Fitting a nanobody to an archaeal aspartyl protease

How can a binder grip a surface where greasy side chains lie among glycines, lysines and exposed backbone? It has to bury the nonpolar parts without stranding polar groups that would otherwise bond to water. Here the target is an aspartyl protease from an unclassified member of the Nitrososphaerota, possibly just one domain of it, and the binder is a nanobody. All structures and effects on binding are a prediction model's informed guesses, not measurements.

Target: MVMAMPLKMRGDTFFVECKLGGANKLDLLGVIDSGSSVSFLSETACERAKLKYKGSENKFMCIHGKGHRKIDARCYRGVIVVGTKAGSGTVYALDVRPTVNGMRVDAVLGRDILRHFRVTLDWREGTGWLEE

Starting nanobody: QVKLQQSGGGLVQPGGSLRLSCAASESTFEFFDKGWYRQAPGNQRELVATITFGGITNYADSVKGRFTISRDNAKNTVYLQMNNLEPGDTAVYYCNLRIRGLDGDVDNYWGQGTQVTVSS

Here is the predicted structure of the unmutated complex.
């Protein structure tokens, strides 16, 4: 039996503790964002974790607070850890740290990661869970 | 691409000990699940021992109490300490690193194999 990983709610937004791995290990808060097809990291987080840079892609994306647009996204290879699950692959970096409900965040977890969990969001109780 | 280099096998008498090593060319080594498998001639490859990223170990019943898996994240190396070896432990041993890809697929990487022979 795998225990559910609790989410934290601030305002109307849910967050999860996660880790980012390259040559360095880094603890982060990640925003749960099912409205994004891909996950994003801050450039600062990518640099601090020493992820391998893989170049840039021109991506059409919906970014929290910025709407839909094409941006040049820097691409890295690394490991993202949520709960007991680690996933490796290509991640995209933004050159700013977004502020979400008064919190600066270094990670936005999109559907590329979220679809591998049972995700529960309960605004009425202020609780949420990721189940592996 | 992750490359795994194994060492430490050889010929040993029953009751003896060997330590297998598997060094990875991968800086994210610590986030992988690690394992040792073995294959005797004519048999399927079987699990010997695993250690998860979080440090949880698991052993095949036939080796419990005799074999110990460990890792050194600073050296990107996983080990198998084999004590009280028996002729039935004779096999080619393979190390394995395993991690889920962000696309949902499981990535597995295998070492080249190390022969262990236990004979009187």

Residues are numbered sequentially along each chain, not by an antibody scheme. Every edit is in the nanobody, and each mutant is made from and compared with the working design, the best so far.

1. What does L102W do in CDR3? Prediction: it is expected to enhance affinity greatly, and it becomes the working design. Leucine touches the target's G87, S88, G89 and I113. Tryptophan keeps G87 and I113, adds packing against I80, V82, K85, H116 and F117, and hydrogen-bonds to the backbone of I80 and G87. The broad indole, with its NH donor, probably suits this greasy hollow between strand and helix.

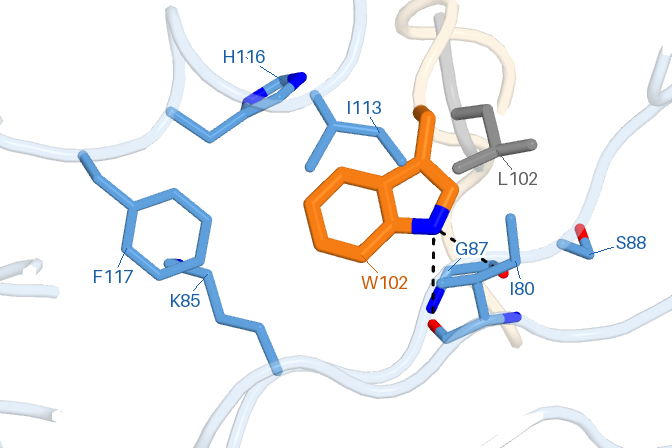
L102W beside the target's I80, G87, I113, H116 and F117, with the old side chain gray, the new one orange and target residues blue. Throughout, dashed lines are the polar contacts of just the one model drawn; some don't hold up in repeat predictions, and the text doesn't count them.

2. What about R100T/D105R, both in CDR3? Prediction: the mutant is superior by the score, and both edits carry forward. Threonine keeps arginine's backbone hydrogen bond to the target's S88, and position 105 has no lasting contact either way. The contacts do not explain the gain.

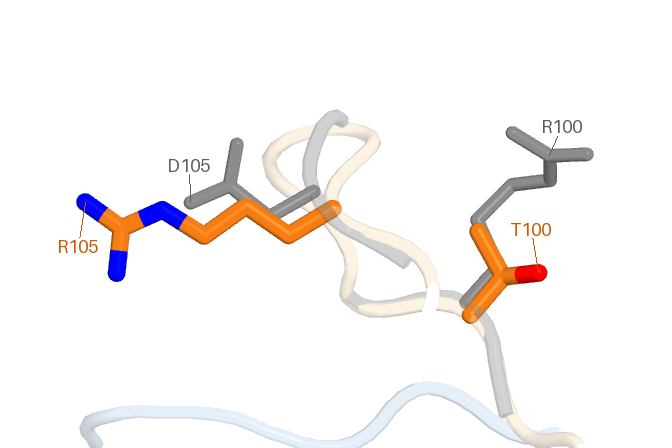
R100T/D105R, with no target residue near enough to draw.

3. How does F31L/G101E, in CDR1 and CDR3, fare? Prediction: it is expected to reduce affinity sharply. The mutant cannot be placed reliably on the target. F31 normally covers the target's G21, K25, V79, V81 and A86, while G101 only grazes G87 and S88. A lost ring, a charge crowded against the strand, or both could be responsible.

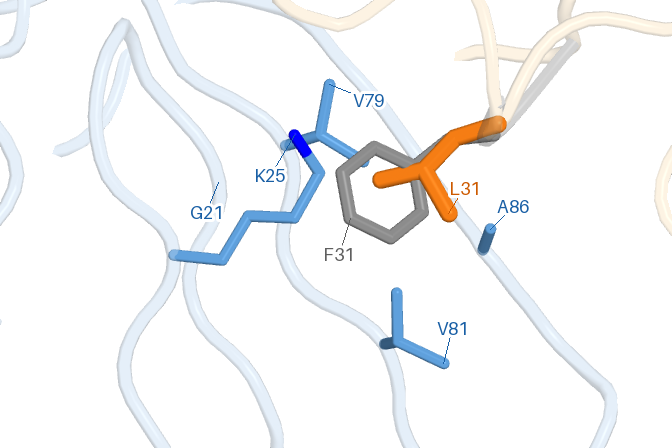
F31L with the target's G21, K25, V79, V81 and A86.

4. What happens with S27Y in CDR1? Prediction: it is inferior by the score. Serine rests on the target's A23, and tyrosine reaches G22 as well. Meanwhile, the salt bridge to the target's R77 passes from the nanobody's D107 to its E26. Extra bulk may shift the fit, though the contacts give no clear cause.

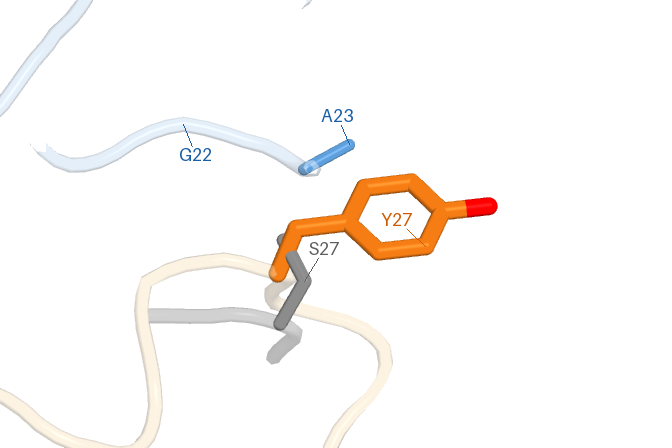
S27Y with the target's G22 and A23.

5. What follows from I99A/W102R in CDR3? Prediction: a large reduction in affinity is expected, with no dependable binding pose. Alanine shortens a side chain that lies on the target's V79 and S88. Arginine brings charge to the largely nonpolar hollow that W102 fills, a plausible mismatch, although the two edits are not separated.

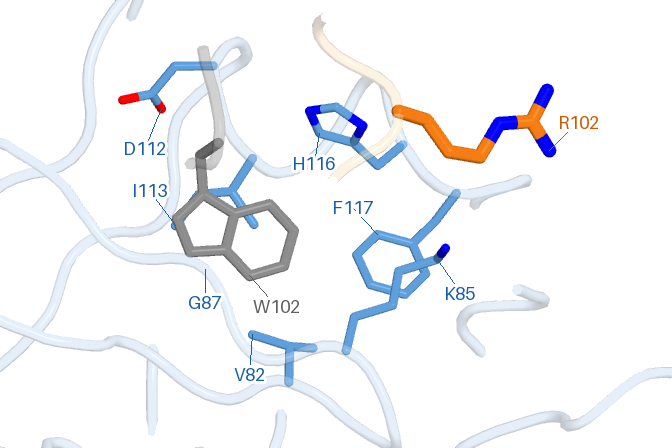
W102R, overlaid on the earlier design's pose, with the target's V82, K85, D112, I113, H116 and F117.

6. How does I99Q in CDR3 compare? Prediction: it is expected to reduce affinity. Glutamine gains a hydrogen bond to the target's S88 but gives up isoleucine's contact with V79. The nanobody's R105 also ends up near the target's R77, another positive charge. The new bond apparently does not repay these costs.

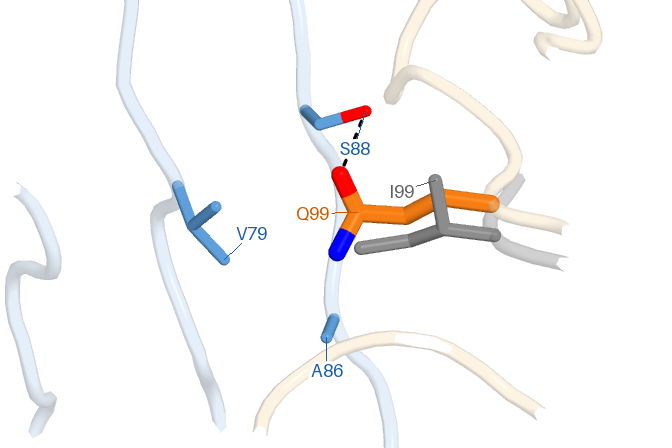
I99Q with the target's V79, A86 and S88.

7. What is the effect of E30R/W102L, in CDR1 and CDR3? Prediction: this mutant is far inferior by the score. Arginine lies against the target's positively charged K25, which glutamate only brushes. Leucine still reaches I113, H116 and F117 on the target but loses I80, V82 and the indole's hydrogen bonds. Either edit could contribute.

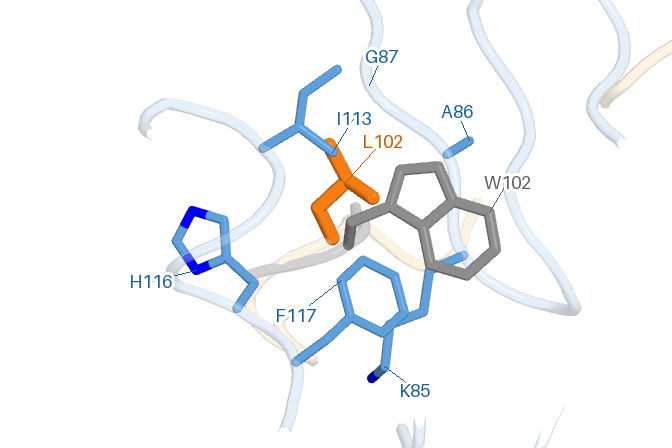
W102L, with the old binder overlaid on the new pose, beside the target's K85, G87, I113, H116 and F117.

8. What do the CDR1 edits S27M/F31L do together? Prediction: they are expected to reduce affinity greatly. Methionine keeps the target's A23 and adds N24 and a backbone hydrogen bond to G22. Leucine retains only A86 from the ring's wide footprint, and the nanobody's F53 leaves the target's V81 and A86. Lost hydrophobic cover seems the likelier cause.

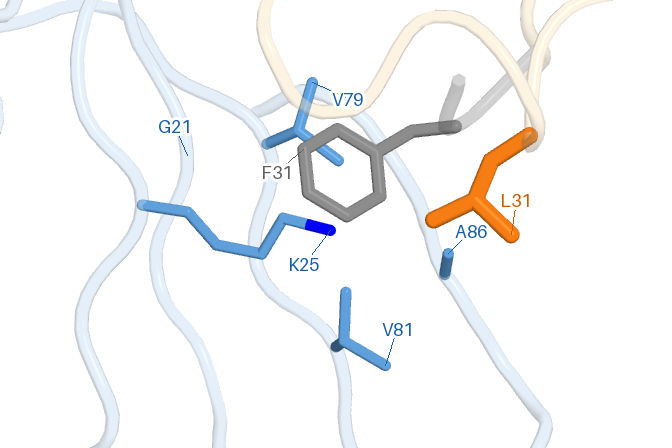
F31L with the target's G21, K25, V79, V81 and A86.

9. And F31I on its own? Prediction: affinity is expected to be much reduced, and no convincing pose emerges. Isoleucine is hydrophobic too, but smaller and branched near the backbone. This single edit suggests that the patch around the target's V79 and V81 needs the reach or flat face of a ring.

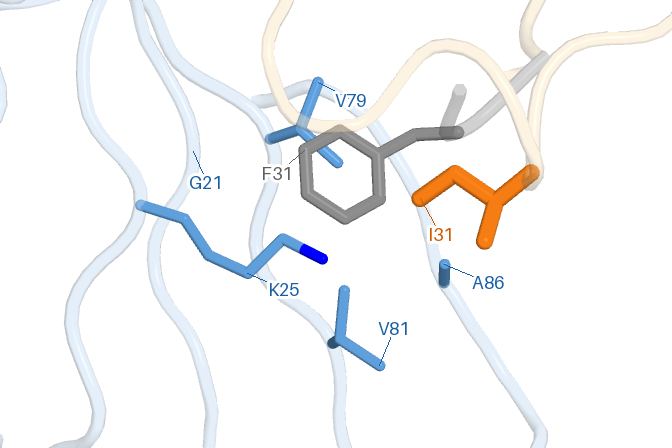
F31I with the target's G21, K25, V79, V81 and A86.

10. Where does T100L/W102L leave CDR3? Prediction: the mutant is much inferior by the score. L100 keeps the backbone bond to the target's S88 and gains a contact with H116. L102 returns to its starting contacts, giving up the target's I80, V82 and F117, among others. In line with the first mutant, the missing indole probably outweighs the added contact.

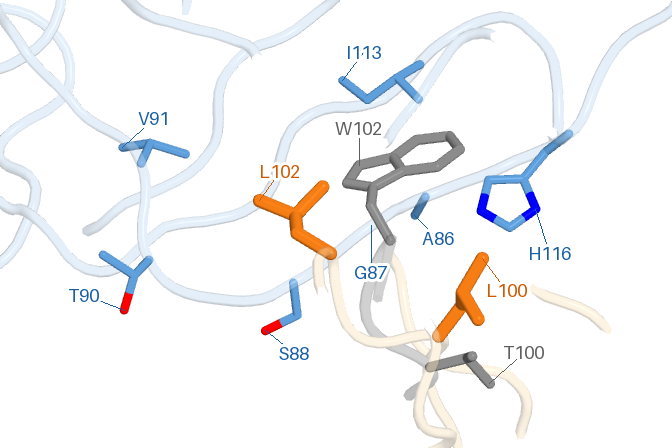
T100L/W102L with the target's G87, S88, I113 and H116.

11. What comes of D33P/F53Y, in CDR1 and CDR2? Prediction: the pair is expected to enhance affinity, and it joins the working design. Tyrosine stays on the target's V81 and trades A86 for T84. Position 33 makes no stable contact before or after, but its neighbor F32 gains the target's V79 and A86. Proline may steady the loop, though neither edit can be credited alone.

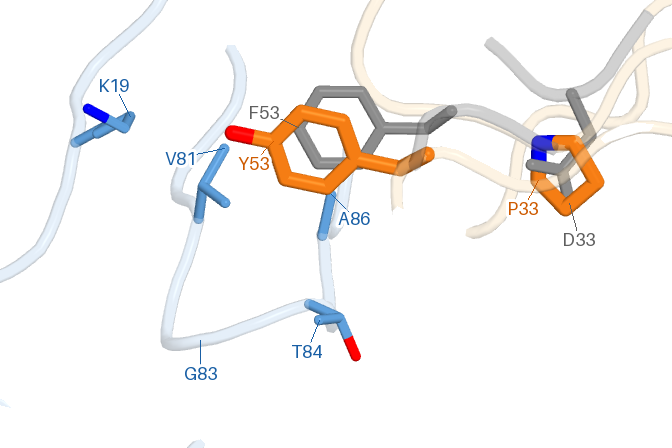
D33P/F53Y with the target's K19, V81, G83, T84 and A86.

12. What does F32V do in CDR1? Prediction: it is expected to reduce affinity steeply, leaving the pose uncertain. F32 spans the target's V79, A86, G87 and S88. Valine is probably too short to cover this flat stretch of strand.

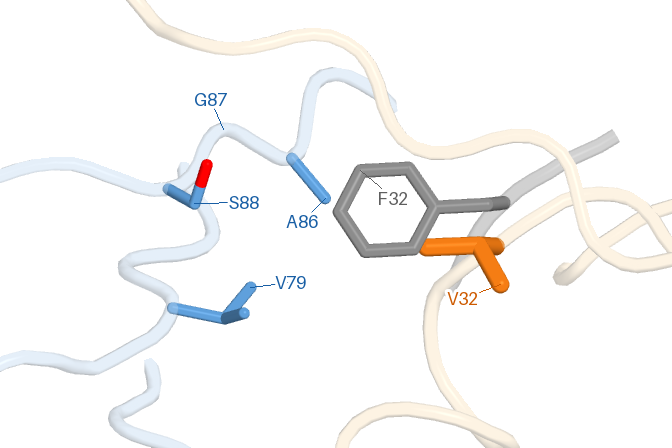
F32V with the target's V79, A86, G87 and S88.

13. How does I99S/R105Y in CDR3 turn out? Prediction: the score marks it as inferior. Both isoleucine and serine merely skim the target's S88, and neither residue at 105 holds a contact. The nanobody's T100 loses its hydrogen bond to the target's A86 backbone but gains one to S88. Any cost may be indirect, through loop shape.

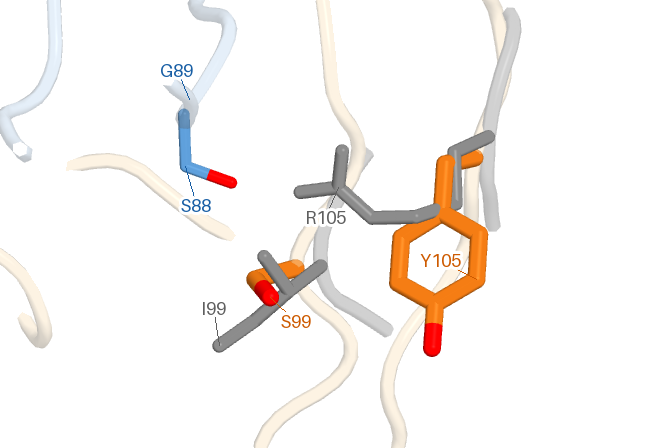
I99S/R105Y with the target's S88 and G89.

14. What about S27A/R105D, in CDR1 and CDR3? Prediction: reduced affinity is expected. Serine now hydrogen-bonds to the target's G22 backbone and to K25, whereas alanine, lacking a hydroxyl, simply leans on K25. Position 105 stays out of contact, and the nanobody's W102 slips off the target's I80 and V82. The loss cannot be assigned to one edit.

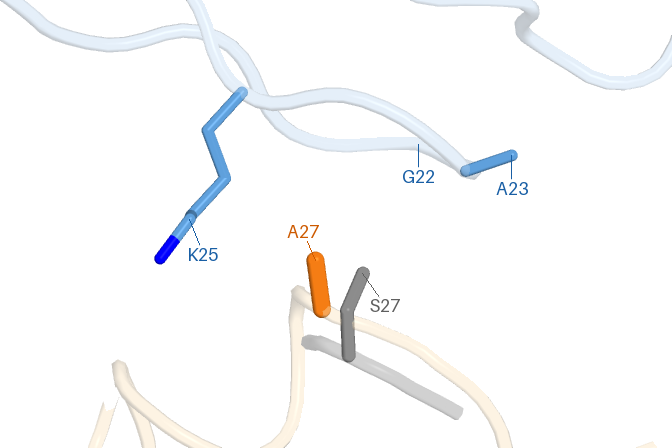
S27A with the target's G22, A23 and K25.

15. What happens when Y53F/W102Y changes rings in CDR2 and CDR3? Prediction: the result is far inferior by the score. F53 keeps the target's V81 and T84. Y102 still hydrogen-bonds to the target's I80 backbone but loses V82, A86 and F117. A single ring probably underfills the hollow, although the hydroxyl removed at 53 may also matter.

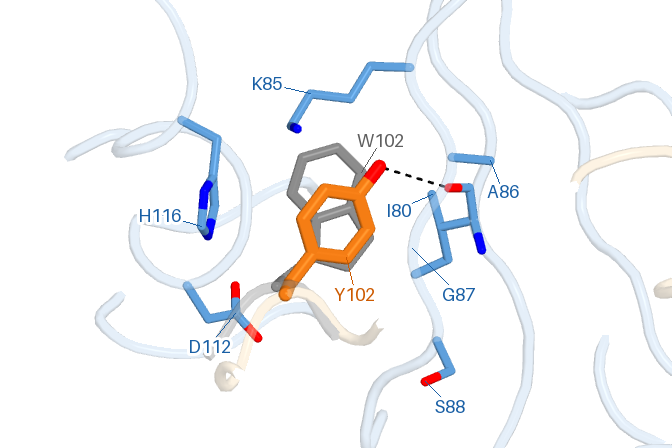
W102Y with the target's I80, K85, G87 and H116.

16. How does Y53I/W102F fare at the same positions? Prediction: it is expected to reduce affinity greatly, and it yields no trustworthy pose. Isoleucine removes the ring that rests on the target's V81 and T84. Phenylalanine is smaller than tryptophan and has no side-chain donor for the target's I80 backbone. Both losses may count.

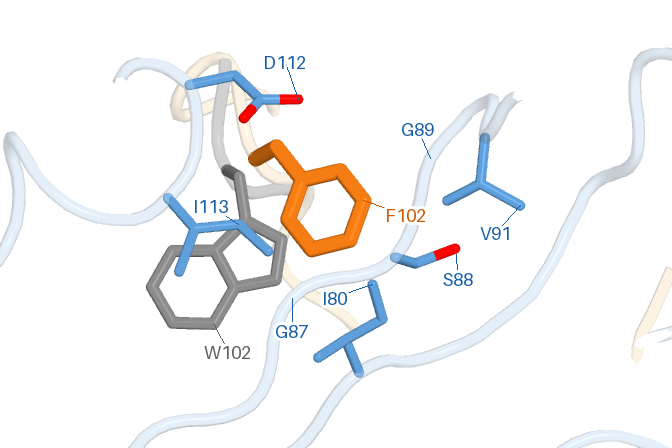
W102F with the target's I80, G87, S88 and I113.

17. What does T28Q/Y53T do, in CDR1 and CDR2? Prediction: it is inferior by the score. Glutamine keeps the target's V79, leaves G21 and adds a hydrogen bond to S88. Threonine at 53 makes no lasting contact, and uncovering the target's V81 and T84 plausibly costs more than the new bond returns.

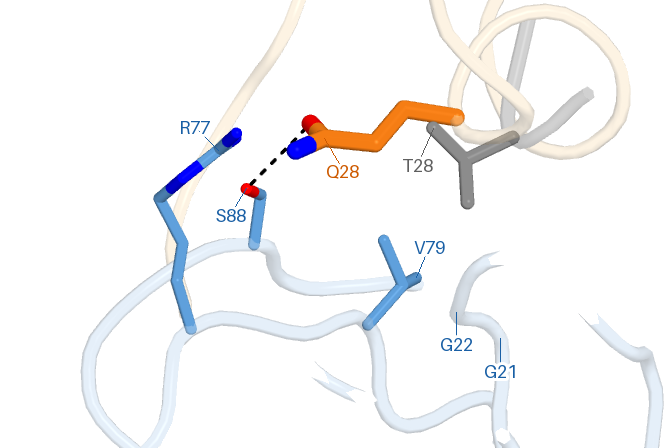
T28Q with the target's G21, G22, R77, V79 and S88.

The best design overall is mutant 11, carrying D33P/F53Y/R100T/L102W/D105R. It is far superior to the start by the score, and its interface is predicted with moderate confidence.

Final nanobody: QVKLQQSGGGLVQPGGSLRLSCAASESTFEFFPKGWYRQAPGNQRELVATITYGGITNYADSVKGRFTISRDNAKNTVYLQMNNLEPGDTAVYYCNLRITGWDGRVDNYWGQGTQVTVSS

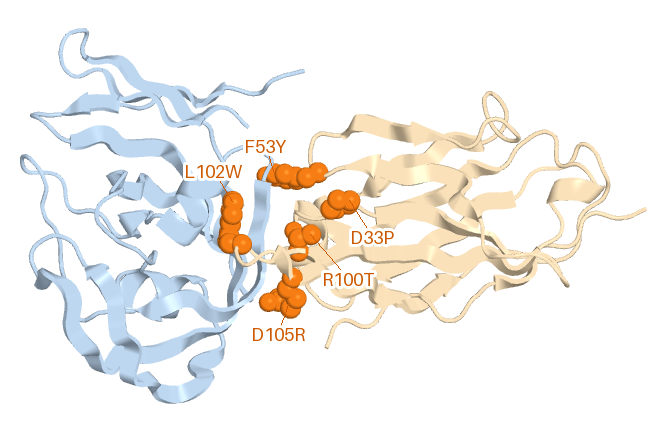
The final complex, with the target pale blue, the nanobody pale orange and side chains that differ from the start as orange spheres.

What does this target want from a binder? Above all, the predictions favor tryptophan at 102, filling the space among the target's I80, V82, I113, H116 and F117 while hydrogen-bonding to its backbone. They also favor phenylalanines at 31 and 32, covering the target's V81, V79 and the strand from A86 to S88, with an aromatic residue at 53 against V81 and T84.

Around these rings, the favored design uses the small, polar S27 and T100 to bond to target backbone, E30 to pair with the target's K25, and isoleucine at 99. P33 and R105 arrive only in paired edits and make no steady contact, so their value is uncertain. The predictions argue against shrinking the rings, putting charge at 102, adding bulk at 27, or trading hydrophobic cover for a lone hydrogen bond.